The target was a Ger(x)C family spore germination C-terminal domain-containing protein from Bacillaceae, and the starting design was an 82-residue helical minibinder. Nothing was measured in a lab: all structures and outcomes here are computed predictions.

Target sequence: MVRWLDGETARAANFVTSEINRTPVVLPCGDKGNVTINAIGVKSKIKTEIHHEQPVIHTSLNVMGETVDTSCELDLSNPKLLKEFEKKMENKLKKQIKKTISIAQKEKADIFGFGDALSRTNPDYWRQHKKNWDNLFSDAQISMKVNVNVINSEMRMEPYEPN

Starting design: SAAAIRQRLMYAMVQAILDGSFTRKFMRILSARFKNATGKASKELFRELEELMQRPDSDFDEAFEAAIELYKAQKEEEAAAQ

Modelled complex:
Amino acid sequence: MVRWLDGETARAANFVTSEINRTPVVLPCGDKGNVTINAIGVKSKIKTEIHHEQPVIHTSLNVMGETVDTSCELDLSNPKLLKEFEKKMENKLKKQIKKTISIAQKEKADIFGFGDALSRTNPDYWRQHKKNWDNLFSDAQISMKVNVNVINSEMRMEPYEPN
Amino acid sequence: SAAAIRQRLMYAMVQAILDGSFTRKFMRILSARFKNATGKASKELFRELEELMQRPDSDFDEAFEAAIELYKAQKEEEAAAQ
């Protein structure tokens, strides 16, 4: 069952493993090797504020990943190595998500519903400006923070590997 | 609700980006946002988006552009109905 998450309930559910939520990511290591990491949980949060009558939207993504396997001679319990893979995943996500939001802003099409989020947190501002929202959305400052945490699959008490 | 749809869209977009391929799940959630289109133009564009989702080789940019055009048509029709 796929659970769509918001607020505190979303935080508690982010670590529930689901086959629906598993997304394999293959990252290179060494000359010819790969590491496979499953994305197993995603939490998204939006904070909105008004600064000088302009909307400012802060978005954040927290992604939980799990190592699956590697063809490299790597110690997958090494936290420095996992941090490098986290950074690569973070950069890939940030780049593409920013591109998608920028296209929507250029087209003045709030397809992700940021206006709905603003209407809940700043209802007086929304009431005054909703007829002009597409223009305000196009000029809005939208930031994206992406954090990826990768855990070793051994933390899940994986079955003993047979000889 | 609109908040639930937004969360599901972000989730599915993360999956599409990390997988490196277009995902039908993202497009299904996005199309649900427009399922109740009432104007002639938005109904036609919604049908075209649904047809795009049936193709196994559809890419993200193609589908996202179609969804933007559907959004614009729907907003125009809402304004004209006032």

The binder's first helix lay across a largely hydrophobic surface. Its Leu9 and Met13 rested on target Phe112, Val14 on Val42 and Leu61, and Leu18 on Val25 and Leu93, while Arg6 formed a salt bridge with target Asp116. The second helix covered target Ile111. From the fourth, Phe64 met target Thr100, Ile103, Ile111 and Phe112, Tyr71 hydrogen-bonded to Asp134, and Lys72 paired with Glu107.

## Trial 1

Tyr11→Phe + Phe64→Trp was predicted to weaken binding greatly and was discarded. Tyr11 had lain against target Val42, and Phe64 in the cluster around target Ile103 and Phe112. The variant had no reliable pose. Tryptophan may have been too bulky for that cluster, but its effect could not be separated from losing the tyrosine hydroxyl.

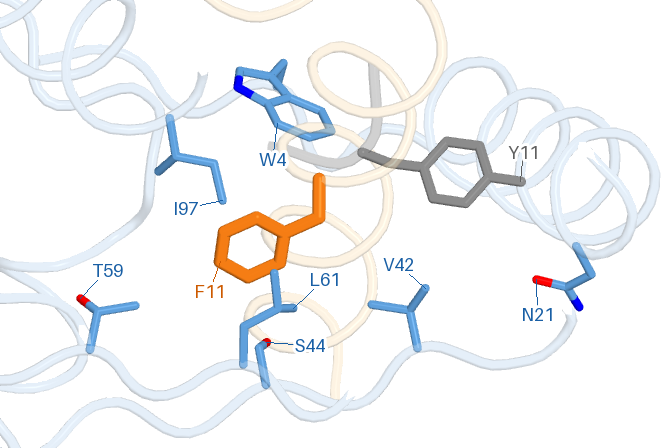
Tyr11→Phe near target Val42, Ser44 and Leu61, with the old side chain gray, the new one orange and target residues blue. Dashes in these pictures mark polar contacts in a single prediction; the discussion ignores those that don't recur across predictions.

## Trial 2

Leu9→Ala + Leu18→Asp was expected to give a far weaker binder and was dropped. The leucines had covered target Phe112 and the Val25/Leu93 patch, respectively, and the variant could not be placed with confidence. Alanine offers less packing surface, and aspartate's charge is costly to bury, so either could have been responsible.

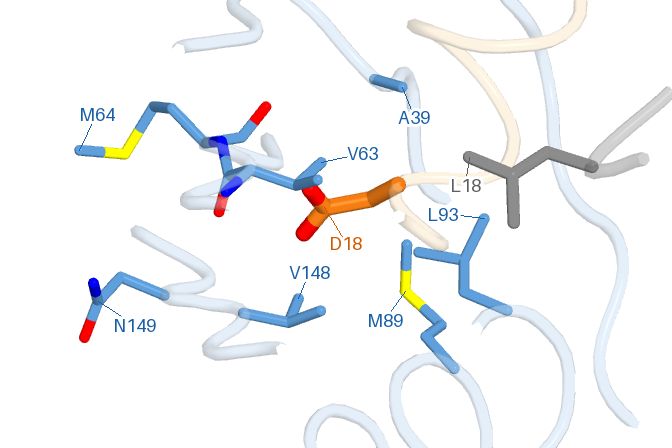
Leu18→Asp overlaid on the earlier pose, near target Ala39, Met89 and Leu93.

## Trial 3

Arg6→Asn + Leu18→Gln outperformed the start in silico and became the best design so far. Asn6 gave up arginine's packing and its salt bridge to target Asp116, keeping no stable contact. As the pose shifted, Gln18 traded target Leu93 for Thr23, retained Val25 and hydrogen-bonded to Gln96. An uncharged amide plausibly suits this partly polar border, though neither mutation was tested alone.

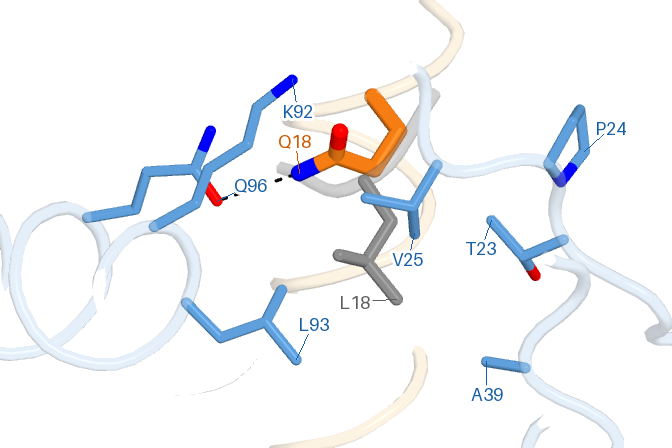
Leu18→Gln among target Thr23, Val25, Leu93 and Gln96.

## Trial 4

Ala4→Val + Asn36→Ser was predicted to be deleterious and was not kept. Neither position had a lasting target contact before or after. The binder nevertheless moved, its Gln7 gaining a hydrogen bond to the backbone of target Val42 and its Val14 leaving target Ile97. Any effect was presumably indirect.

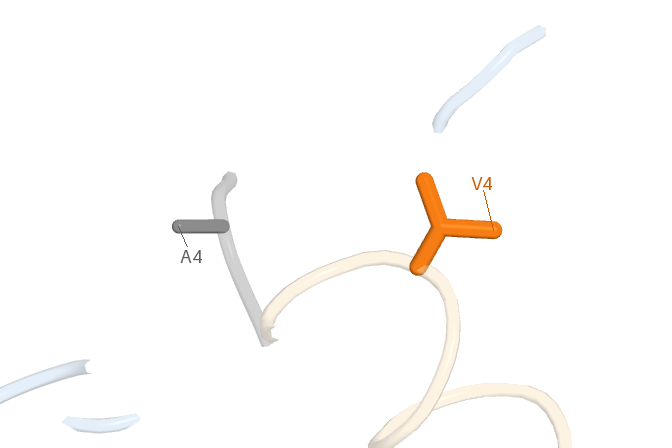
Ala4→Val with the old binder overlaid on the new pose and no target residue close enough to draw.

## Trial 5

With Ala2→Pro + Arg33→Gln, the modelled interaction got much weaker, and the pair was rejected. Ala2 had made no consistent contact and Arg33 had only grazed target Ile111. The variant lacked a dependable pose, and those sparse contacts do not explain so large a loss.

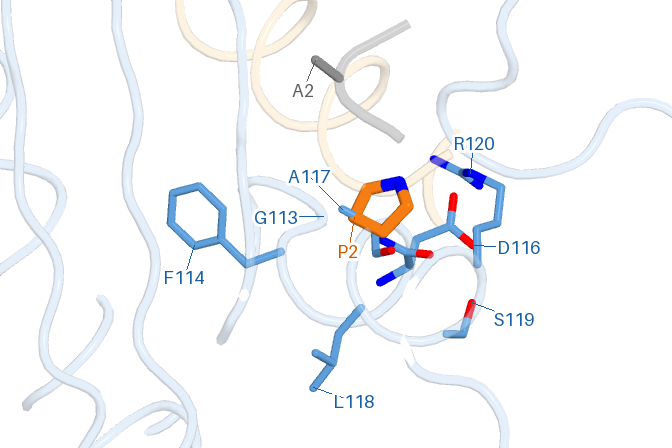
Ala2→Pro overlaid on the earlier pose, near target Asp116, Ala117 and Arg120.

## Trial 6

Gln15→Tyr + Phe22→His was predicted to strengthen binding, and both mutations were carried forward. Gln15 had hydrogen-bonded to target Thr23 and the backbone of Asn21. In a shifted pose, Tyr15 bonded to the backbones of target Asn21, Ala39 and Gly41 and packed against Asn21, Arg22, Thr23 and Val42. His22 bonded to the backbone of target Arg22, which phenylalanine had only brushed. Rings bearing polar groups seem suited to this exposed backbone, since they can both pack and hydrogen-bond.

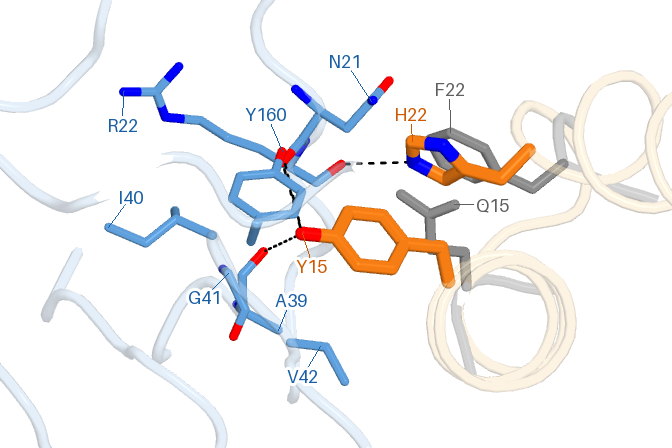
Gln15→Tyr + Phe22→His beside target Asn21, Arg22, Ala39, Gly41 and Val42.

## Trial 7

Ala3→Glu + Leu9→Ile underperformed badly in silico and was set aside. Ala3 had just reached target Arg120, and Leu9 had sat on target Phe112. No trustworthy pose emerged, despite the possible attraction between glutamate and arginine. Isoleucine branches closer to the backbone than leucine, which may have disturbed the helix or its fit.

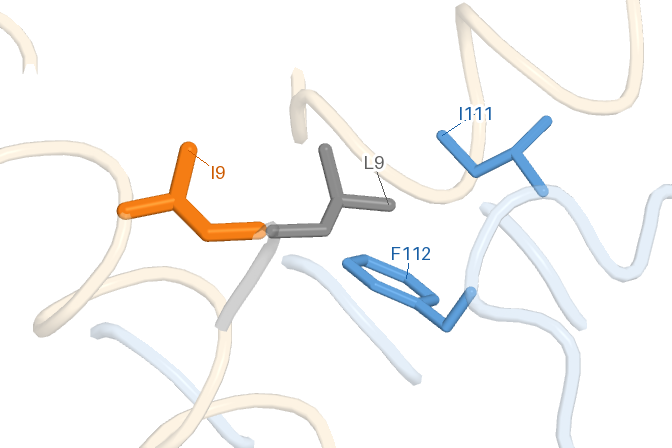
Leu9→Ile overlaid on the earlier pose, beside target Ile111 and Phe112.

## Trial 8

Leu9→Ile + Lys72→Arg was expected to make a much weaker binder and was also dropped. Lys72 had packed against target Glu107 and formed a salt bridge with it. Arginine preserved the charge, yet the complex could not be modelled confidently. The recurrence of Ile9 cast suspicion on the contact with target Phe112, without clearing Arg72.

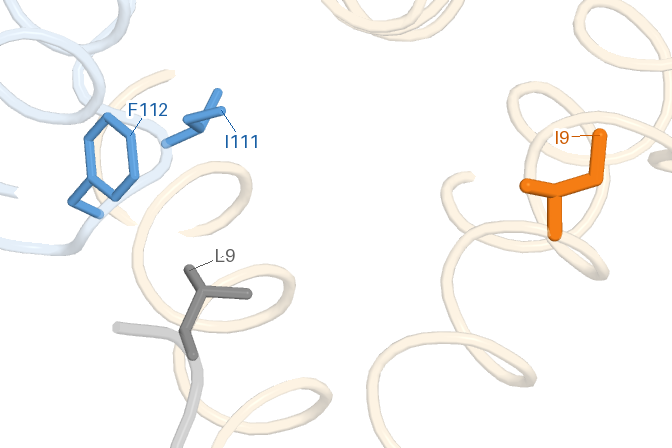
Leu9→Ile from this pair, superimposed on the earlier pose next to target Ile111 and Phe112.

## Trial 9

Ile17→Leu + Glu44→Arg was predicted to be beneficial and entered the best design so far. Leu17 leaned on target Gln96 as isoleucine had, and binder position 44 had no persistent contact in either form. Binder Arg8 and Tyr11 lost their packing on target Pro162. The contacts do not account for the gain, though leucine and arginine both favor helices and might have steadied the binder.

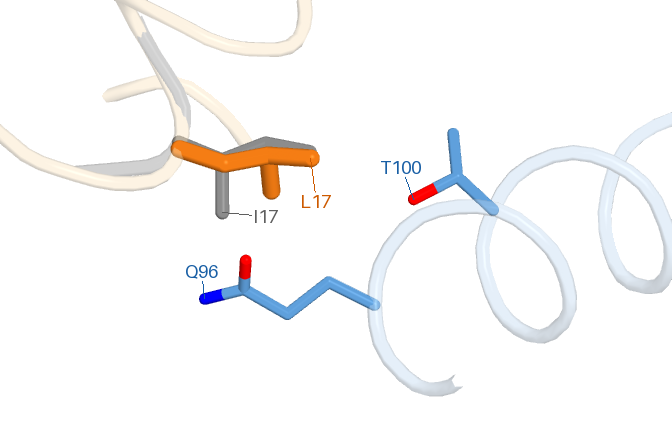
Ile17→Leu beside target Gln96 and Thr100.

## Trial 10

The modelled interaction got stronger with Asp19→Asn + Ala67→Gly, and both were retained. Asn19, like the aspartate, only skimmed target Thr23 and Pro24, while Gly67 gave up most of alanine's contact with target Ile111. Binder Asn6 gained a hydrogen bond to target Asp116 as binder Arg33 lost a salt bridge to it. Removing a charge or a methyl group may have eased the fit, but the cause was unclear.

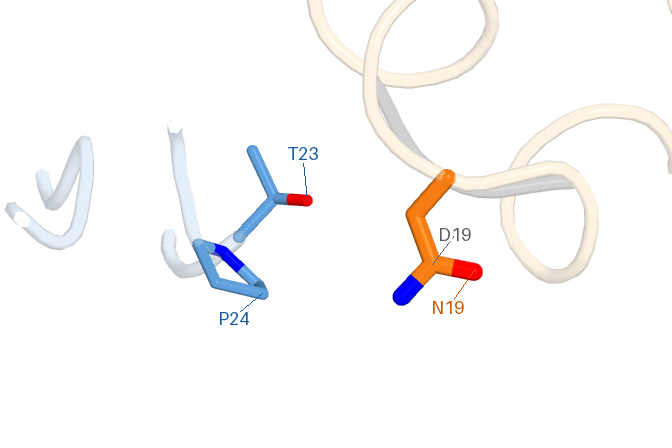
Asp19→Asn next to target Thr23 and Pro24.

## Trial 11

Ala3→Glu + Tyr11→Lys was predicted to be strongly deleterious and was discarded. Glu3 lost alanine's faint contact with target Arg120, whereas Lys11 still lay on target Val42. The pose shifted, separating binder Tyr15 from target Asn21 and breaking the bond between binder Asn6 and target Asp116. New packing by binder Val14 and Gln18 apparently did not compensate.

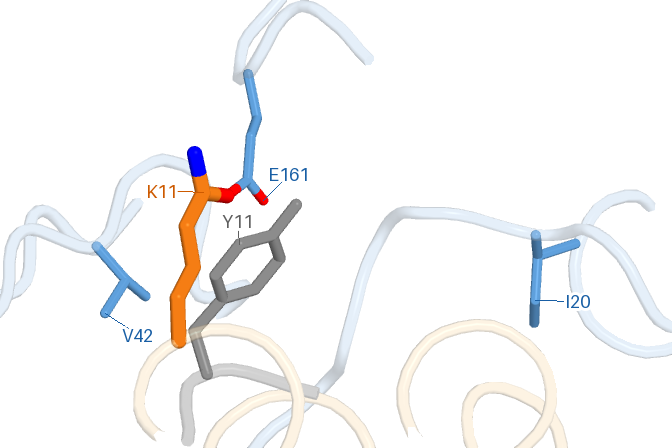
Tyr11→Lys near target Ile20, Val42 and Glu161.

## Trial 12

Leu9→Ile + Phe64→Leu was predicted to weaken binding and was not adopted. Ile9 still touched target Phe112, but Leu64 reached only target Thr100 and Ile103, losing Ile111 and Phe112. Binder Asn6 and Met10 also came off Phe112, and Asn6 exchanged its bond to target Asp116 for one to the Gly113 backbone. Leucine was probably too small to span the cluster, although Ile9 may have shared the blame.

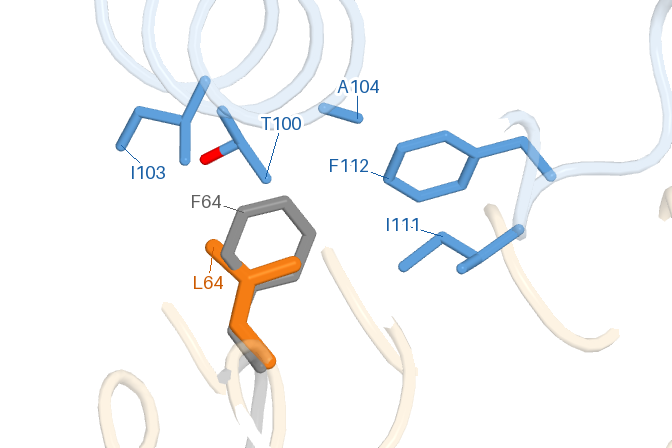
Phe64→Leu among target Thr100, Ile103, Ile111 and Phe112.

## Trial 13

Tyr11→Lys + Gly20→Pro was predicted to be neutral, so the best design so far stood. Lys11 kept the contact with target Val42, probably through its hydrocarbon stem, and position 20 had no stable contact as glycine or proline. Binder Asn6 lost its bond to target Asp116 at no evident cost. This pointed to Glu3 as the likelier problem in trial 11, unless Pro20 offset a penalty from lysine.

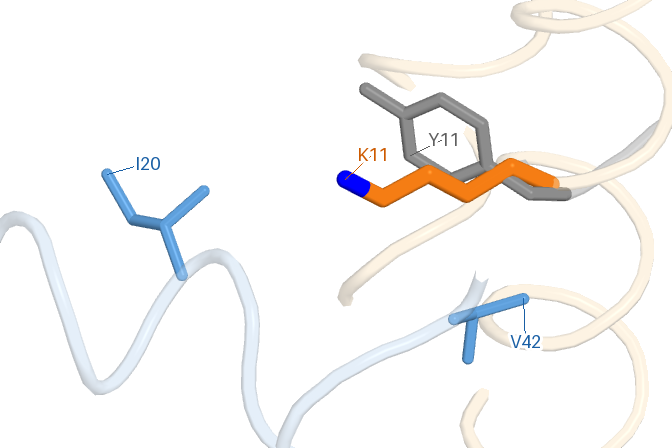
Tyr11→Lys beside target Ile20 and Val42.

## Trial 14

Gln7→Lys + Leu9→Ile underperformed in silico and was rejected. Gln7 had lightly touched target Ser44 and Lys45, and Lys7 brushed only Ser44, perhaps repelled by the like charge. Ile9 stayed on target Phe112, but binder Asn6 lost both Phe112 and Asp116. Binder Val14 and Ile68 gained packing on target Val42 and Ile111, respectively, which seemingly was not enough.

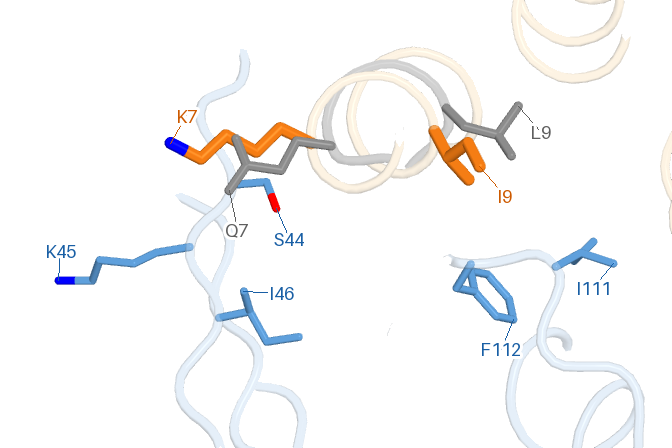
Gln7→Lys + Leu9→Ile near target Ser44, Lys45, Ile111 and Phe112.

## Trial 15

Lys25→Leu + Lys72→Tyr was expected to yield a far weaker binder and was not kept. The lysines had formed salt bridges with target Glu19 and Glu107, respectively, and the variant had no credible pose. Neither replacement could supply the positive charge, a plausible cause, though the earlier result with Arg72 hinted that shape might matter too.

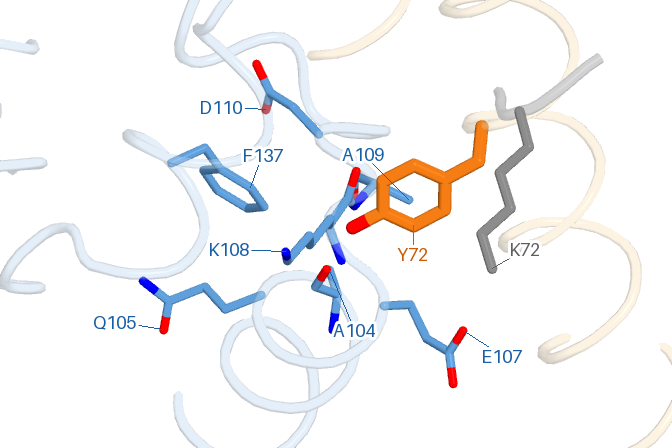
Lys72→Tyr overlaid on the earlier pose, near target Glu107, Lys108 and Ala109.

## The final design

The best design overall came from trial 10 and carried Arg6→Asn + Gln15→Tyr + Ile17→Leu + Leu18→Gln + Asp19→Asn + Phe22→His + Glu44→Arg + Ala67→Gly. It had a confidently modelled interface and was expected to be a far stronger binder than the start.

Final sequence: SAAAINQRLMYAMVYALQNGSHTRKFMRILSARFKNATGKASKRLFRELEELMQRPDSDFDEAFEAGIELYKAQKEEEAAAQ

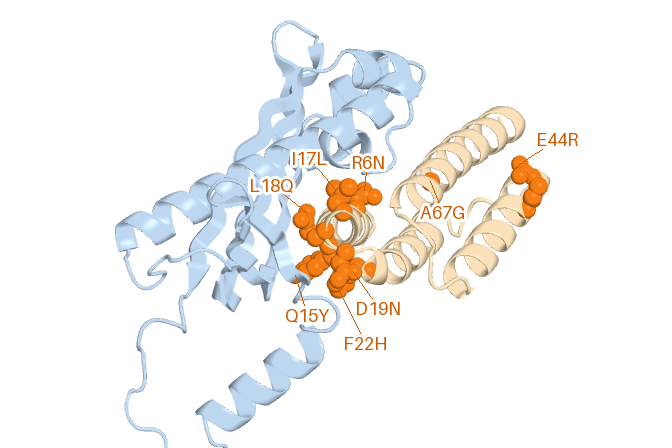
The final complex, with the target pale blue, the binder pale orange and side chains that differ from the start as orange spheres.

## What the target wants

The predictions favor hydrophobic cover over target Ile111 and Phe112, supplied by binder Leu9, Met10, Met13, Phe34 and Phe64, with Val14 on target Leu61 and Phe60 on Thr100. Leucine at binder position 9 and phenylalanine at 64 look worth preserving, since every variant replacing either was predicted to bind more weakly.

Around that core, they favor side chains that both pack and hydrogen-bond: binder Tyr15 by target Asn21, Gln18 by Gln96 and Tyr71 by Asp134. Binder Lys25 and Lys72 provide positive partners for target Glu19 and Glu107. Binder position 11 appears more permissive, with tyrosine or lysine able to cover target Val42.

The predictions argue against glutamate at binder position 3, aspartate at 18, isoleucine at 9, resizing Phe64 and removing both lysine salt bridges. Because all mutations came in pairs, these preferences remain inferences about single residues.